The target was a surface-adhesin E family protein from the Burkholderia cepacia complex.

Target sequence: MKRIFLALSLACIVNTALASNWTPIGQSKFERVEVERNSMRRDGTHVQVWVREVFVSPRNGPAGKPFDTLMYRQSIDCMHGTTTVSTMTWNLNGNVVESRAQSDSFDIVPDSVSEFVEQAICPTK

Starting nanobody, numbered sequentially like the target: QVQLVESGGGSVQAGGSLRLSCAASGVVPSIYEMGWFRQAPGKQREFVAAIKVQLGIPYYADSVKGRFTITRDNAKNTMYLQMDSLKPEDTAVYYCNAQLVKKYGEGPDYWGQGTQVTVSS

This is the structural model for those sequences.
């Protein structure tokens, strides 16, 4: 039998096993914040990760639609302590109900959620 | 320690407008979200609107969406609630709230003293 078929089967199995690993990094009375550790992507001193905020009760987003989860792509410059938040989705019951592009950069404030993300994904010194 | 001071409450006729302010002081840089709750006589305190401090993302209760607008001036650590098309049902004491997120345990929240809003027919 030809050896070509064995290589294809192995590649498919590996990719599905790493789809999701949401790890808590902080909480308040009204929400928890988690990072998706399998979504980390390193590019020089920058590390990108998916972050989600899960609300205790649904809220209305900017377009007036109910959502229970806010998700966004966060990039941390691990060398300079700055961060950028991009692609943002409002989700209800696992479905996207609104999305926006965003590209704001800001300094990571001590004891902030962005610092908790930095601590979770940046190498220790 | 966060201190919150509300202002801008008052009386107005239905269809009118008011603008509430909430100034935050103390250890302000760690505030994750600021918002407004309200309590009418004989009712439970209810969520009105909130804004993510760093991201600037607003959230609204069904009862106020399209009429109220929440904004924040990060340089002044001040949050504003523009209330348009006011109804008698909006009559309540409005409380400013600030929420922190903690890595371990539940982050605390802080409350202002409240400001009265009265909307007459």
């Amino acid at each position: 039998m030809k050896r070509i078929f064995l290589a294809l089967s192995l590649a498919c199995i590996v990719n599905t096993a790493l789809a999701s690993n949401w790890t808590p990094i902080g909480q308040s009375k009204f929400e928890r914040v988690e990072v998706e550790r399998n979504s980390m992507r390193r590019d020089g001193t920058h590390v990108q990760v998916w972050v989600r905020e899960v609300f205790v009760s649904p809220r209305n987003g900017p377009a007036g639609k109910p959502f229970d989860t806010l998700m966004y792509r966060q990039s941390i410059d691990c060398m300079h302590g700055t961060t950028t938040v991009s692609t943002m989705t409002w989700n209800l019951n696992g479905n996207v109900v609104e999305s926006r592009a965003q590209s704001d950069s800001f300094d990571i404030v001590p004891d902030s959620v962005s610092e908790f993300v930095e601590q979770a994904i940046c190498p220790t010194k | 320690q966060v201190q919150l001071v509300e202002s801008g409450g008052g009386s107005v006729q239905a269809g009118g407008s008011l603008r509430l302010s909430c100034a935050a002081s103390g250890v302000v840089p760690s505030i994750y979200e600021m918002g407004w709750f309200r309590q009418a006589p004989g009712k439970q305190r209810e969520f009105v609107a909130a804004i993510k401090v760093q991201l600037g993302i607003p959230y609204y209760a069904d009862s106020v969406k399209g009429r109220f607008t929440i904004t924040r001036d990060n340089a002044k650590n001040t949050m504003y609630l523009q209330m348009d098309s006011l109804k008698p049902e909006d009559t309540a004491v409005y409380y400013c709230n600030a929420q922190l997120v903690k890595k371990y345990g539940e982050g605390p929240d802080y409350w202002g003293q409240g400001t009265q809003v009265t909307v007459s027919s």

Every structure and effect described here was predicted by computation rather than measured.

The first design changed the binder's P to T at position 58 in CDR2 and E to V at position 106 in CDR3. P58 had grazed target N60 to P62, and E106 had rested on target S28 and K29. The pair ranked better and became the template for further edits. V106 also reached target Q27, while T58 stayed peripheral, so valine's fit against that strand may have contributed.

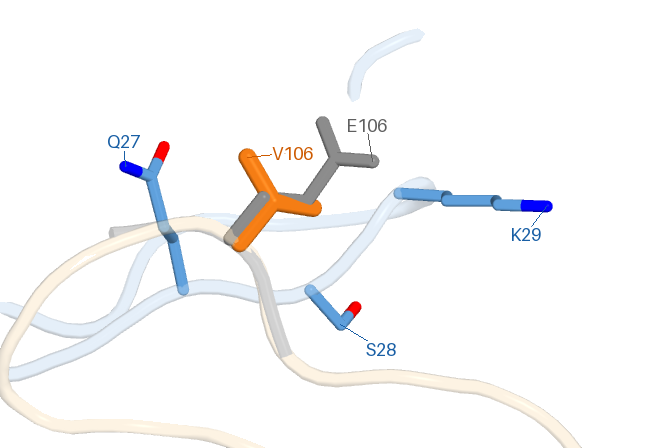
E to V at position 106, with the old side chain gray, the new one orange and target Q27, S28 and K29 blue. Only one of the repeated predictions is pictured each time, with dashes for its possible hydrogen bonds; the description keeps to bonds found in a majority of the models.

Next came P to K at position 29, L to F at 55, G to N at 105 and V to P at 106. On the target, the proline had touched V109, the leucine Y72 and V85, the glycine Q27 (faintly) and the valine Q27 to K29. Predicted binding was far weaker. F55 kept its partners, but nearby I57 and Y59 lost target W90 and R59, suggesting that the larger ring displaced CDR2.

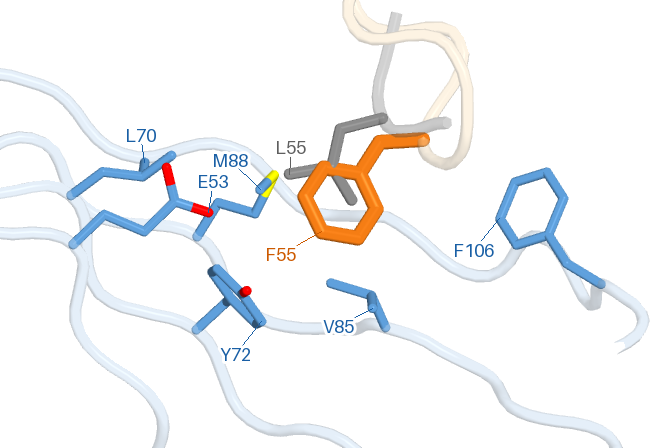
L to F at position 55, among target Y72, V85 and M88.

Y to L at position 32 was paired with L to P at 55. In CDR1, Y32 had lain against target E31, E53 and V113 and hydrogen-bonded to E53; L55 had met target Y72 and V85. This design ranked far lower. Of those target partners, L32 kept only E31 and P55 only V85, though it gained M88 and Q102. Proline may have filled the hydrophobic patch poorly.

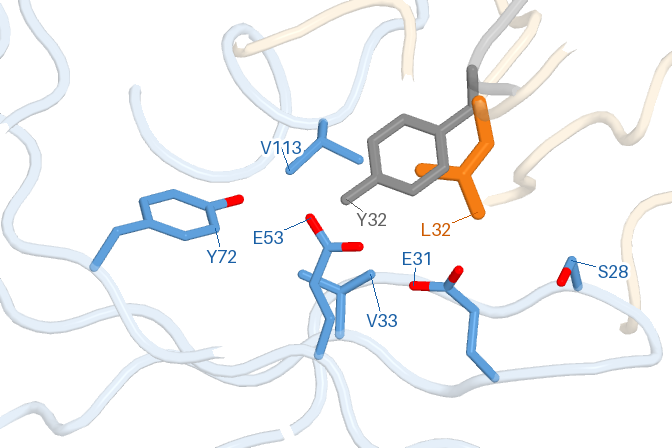
Y to L at position 32, near target E31, E53 and V113.

Another design combined P to A at position 29, T to R at 58 and V to T at 101. P29 had touched target V109, T58 had skimmed target G61 and P62, and V101 had sat against target G26, Q27 and V113. The edits were predicted to impair binding. All three positions made less contact, and threonine's hydroxyl plausibly suited the nonpolar target V113 less than a methyl group did.

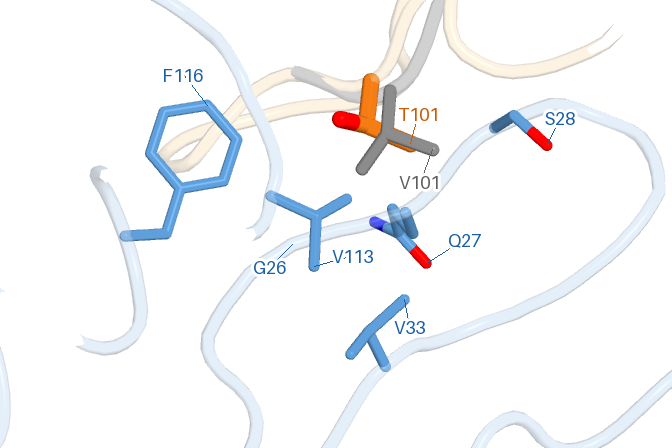
V to T at position 101, with target G26, Q27 and V113.

Within CDR3, V to L at position 101 accompanied K to D at 102 and G to Q at 107. V101 had contacted target G26, Q27 and V113, while K102 and G107 had bonded backbone to backbone with Q27. The result ranked far worse. D102 preserved its bond, but Q107 did not, and binder Y32 lost target E53. Although L101 reached target V33 and F116, its bulk or the loss of glycine's flexibility may have shifted the loop.

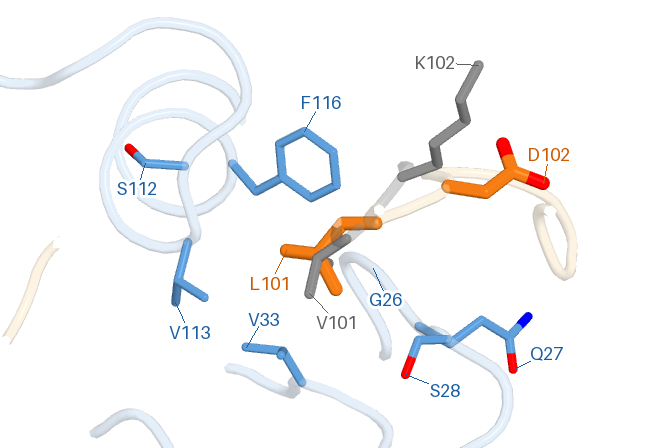
V to L at position 101 and K to D at 102, beside target Q27, V33, V113 and F116.

P to W at position 29 and V to A at 106 replaced residues lying on target V109 and Q27 to K29, respectively. The design ranked lower than the template. W29 still met target V109, whereas A106 only brushed its strand, perhaps being too small to cover it.

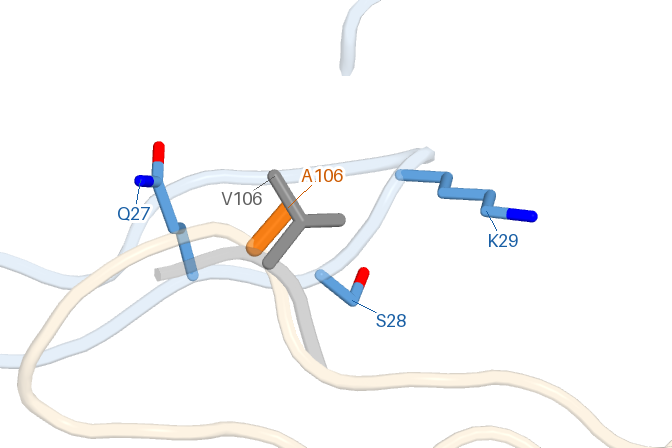
V to A at position 106, alongside target Q27, S28 and K29.

The following design made K to I at position 102 and V to L at 106. K102 had bonded to the backbone of target Q27, and V106 had covered target Q27 to K29. It was predicted to bind far more weakly. Both new residues kept those interactions, so the contacts did not explain the drop.

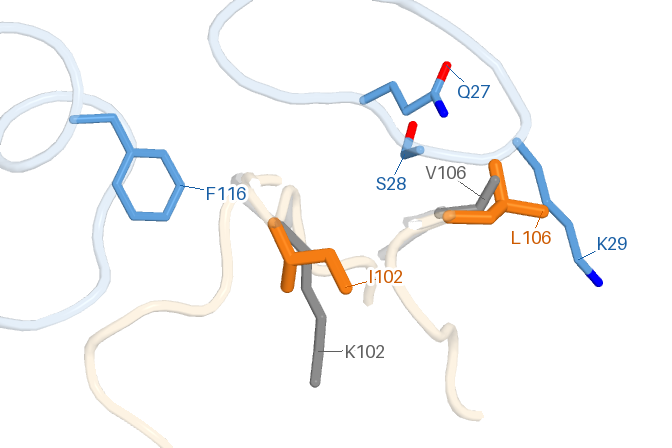
V to L at position 106 and K to I at 102, with target Q27 to K29 and F116.

Y to L at position 32 returned with A to Y at 50, V to A at 106 and D to E at 109. On the target, the tyrosine had touched E31, E53 and V113, the alanine R59 (lightly) and the valine Q27 to K29; the aspartate had formed a salt bridge with K29. The combination ranked far worse. E109 kept the bridge and Y50 met target F30, but L32 and A106 had no stable contact. Binder E33 lost its bridge to target R59 and G107 its bond to target Q27, possibly because the bulky Y50 shifted the binder.

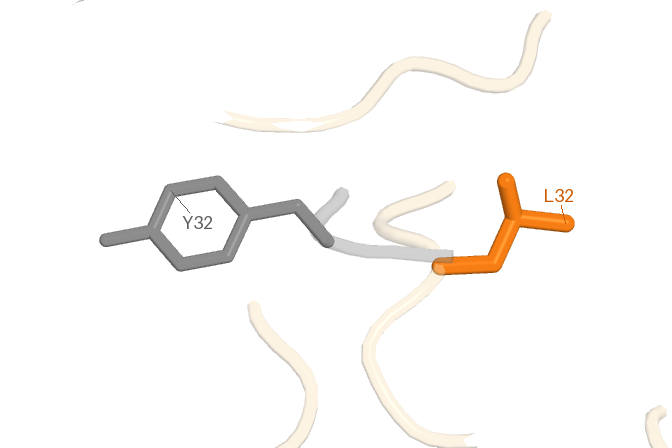
Y to L at position 32, with the old binder laid onto the new pose and no target residue near enough to draw.

Then came Y to D at position 32, I to V at 57 and L to F at 100. Y32 had engaged target E31, E53 and V113, I57 had leaned on target M88 and W90, and L100 had grazed target Q27 and S28. This design ranked higher and became the template. V57 and F100 kept similar contacts, while D32 sat near the like charges of target E31 and E53, which did not explain a gain. Elsewhere, Y60 regained a backbone bond with target N60 and V101 regained target F116, but both had also returned in a lower-ranked design.

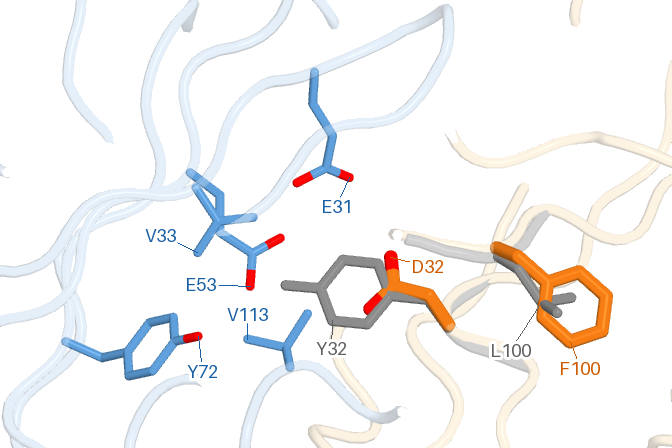
Y to D at position 32 and L to F at 100, with target E31, E53 and V113.

P to S at position 29, Q to R at 54, Q to A at 99 and K to P at 103 were tried together. P29 had by then only skimmed target V109. Q54 had touched target F106, Q99 target F30, and K103 target F116, with a hydrogen bond to Q119. The set was predicted to improve binding and was carried forward. R54 bonded to the backbone of target D107, A99 and P103 kept their aromatic partners, and framework F37 and F47 met target F30 and R59. The new bond or a proline-stiffened CDR3 may have helped, but no edit was isolated.

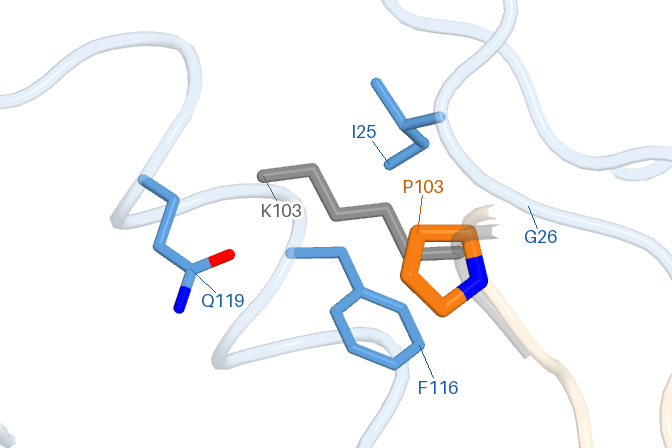
K to P at position 103, near target F116 and Q119.

On that template, K to S at position 102 joined P to S at 103, G to A at 105 and D to N at 109. The backbones of K102 and G105 had bonded to target Q27, P103 had rested on target F116, and D109 had paired with target K29. The design ranked far lower. No reliable pose emerged, so a looser loop and a lost salt bridge remained conjecture.

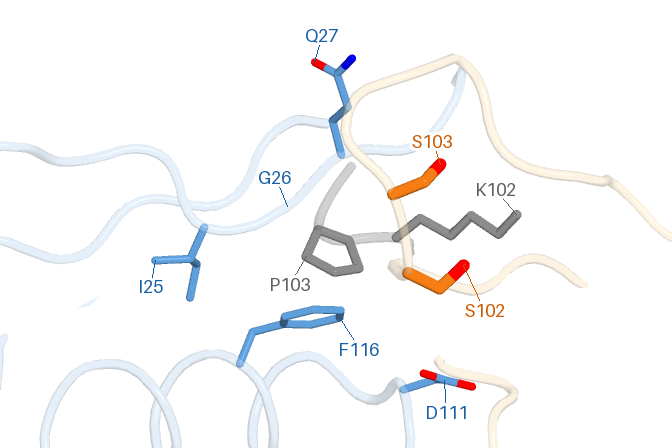
K to S at position 102 and P to S at 103, with target Q27 and F116.

S to L at position 30 and V to F at 57 altered residues touching target D111 and the target's L70, M88 and W90 patch, respectively. Binding was predicted to be much weaker. L30 kept its partner, while F57 exchanged target L70 for Q102, suggesting that the ring fitted the patch less well than a smaller branched chain.

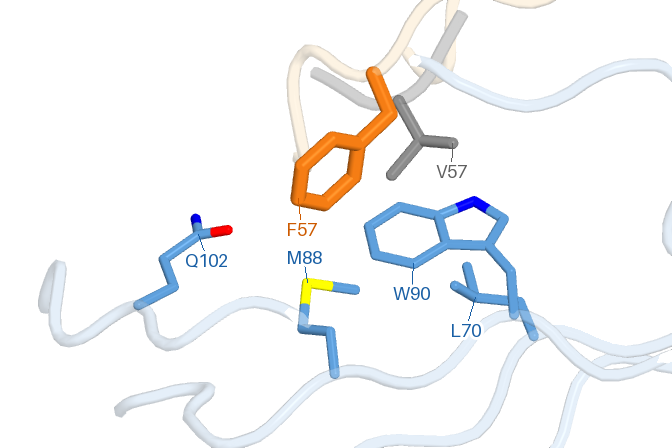
V to F at position 57, among target L70, M88, W90 and Q102.

A further design carried D to K at position 32, L to V at 55 and D to E at 109. D32 had neighbored target E31 and E53, L55 had covered target Y72, V85 and M88, and D109 had bridged to target K29. It ranked far worse. Lysine might seem to suit the acidic patch, but without a dependable pose no edit could be blamed.

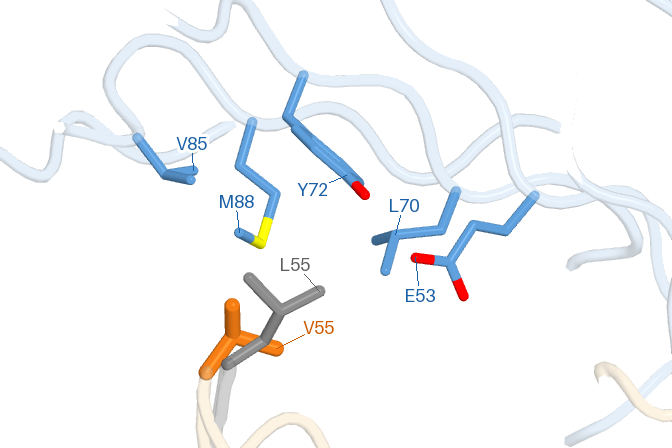
L to V at position 55, laid onto the template's pose beside target Y72, V85 and M88.

In CDR1, S to G at position 29 came with S to I at 30 and E to Q at 33. S29 had grazed target V109, S30 had touched target D111, and E33 had bridged to target R59 while lying near target E31. The edits were predicted to impair binding greatly. G29 and I30 kept similar contacts, but Q33 made only glancing ones, and binder K52 lost target F55. Removing the salt bridge was a likely cause.

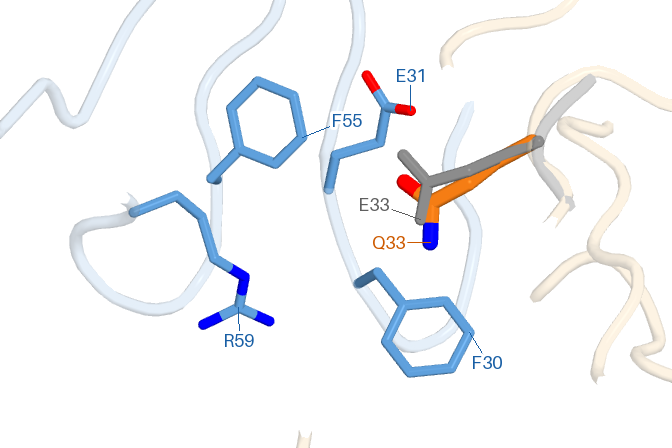
E to Q at position 33, with target F30, E31, F55 and R59.

F to A at position 100 was combined with V to L at 101 and G to S at 105. F100 had brushed target Q27 and S28, V101 had nestled among target G26, Q27, V33, V113 and F116, and G105 had bonded to Q27. This design ranked lower. L101 traded target G26 and F116 for S28 and E31, and S105 lost the bond, suggesting that larger residues at those two positions disturbed the loop's fit.

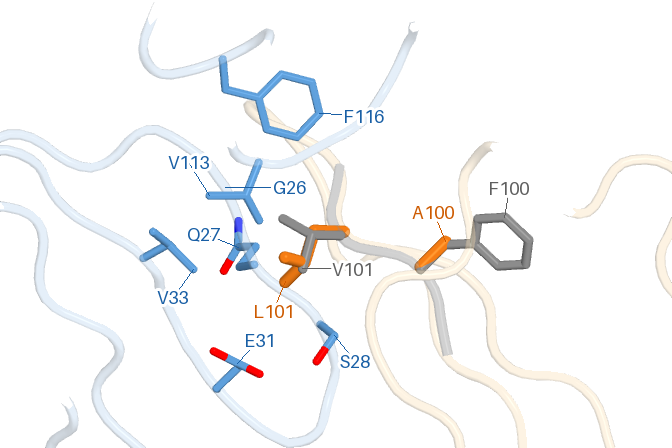
V to L at position 101 and F to A at 100, near target Q27, V33, V113 and F116.

The tenth design was the best overall and ranked far better than the start, with a confidently predicted interface. It carried S29, D32, R54, V57, T58, A99, F100, P103 and V106.

Final sequence: QVQLVESGGGSVQAGGSLRLSCAASGVVSSIDEMGWFRQAPGKQREFVAAIKVRLGVTYYADSVKGRFTITRDNAKNTMYLQMDSLKPEDTAVYYCNAAFVKPYGVGPDYWGQGTQVTVSS

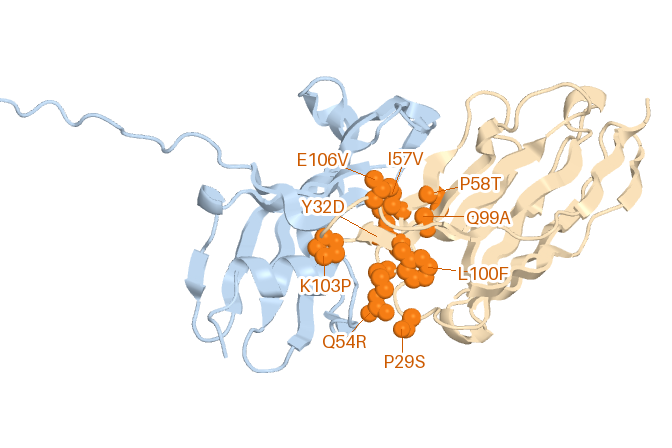
The whole final complex, with the target pale blue, the binder pale orange and side chains that differ from the start as orange spheres.

The predictions favored a CDR3 whose backbone bonded to target Q27 through positions 102, 105 and 107, with glycine at the latter two. Valine suited 101, against target V113 and F116, and 106, along target S28 and K29. In CDR2 they favored modest aliphatic side chains, L55 and V57, on the target's L70, Y72, V85, M88 and W90 surface, with aromatic Y59 nearby. Binder E33, K52 and D109 supplied the charges for target R59, E31/E53 and K29, respectively. Position 32 did not need its tyrosine.

Because edits always came in groups, the warnings were tentative. The predictions disfavored designs with phenylalanine at 55 or 57, leucine at 32, leucine or threonine at 101, replaced glycines at 105 or 107, or neutral residues at 33 or 109.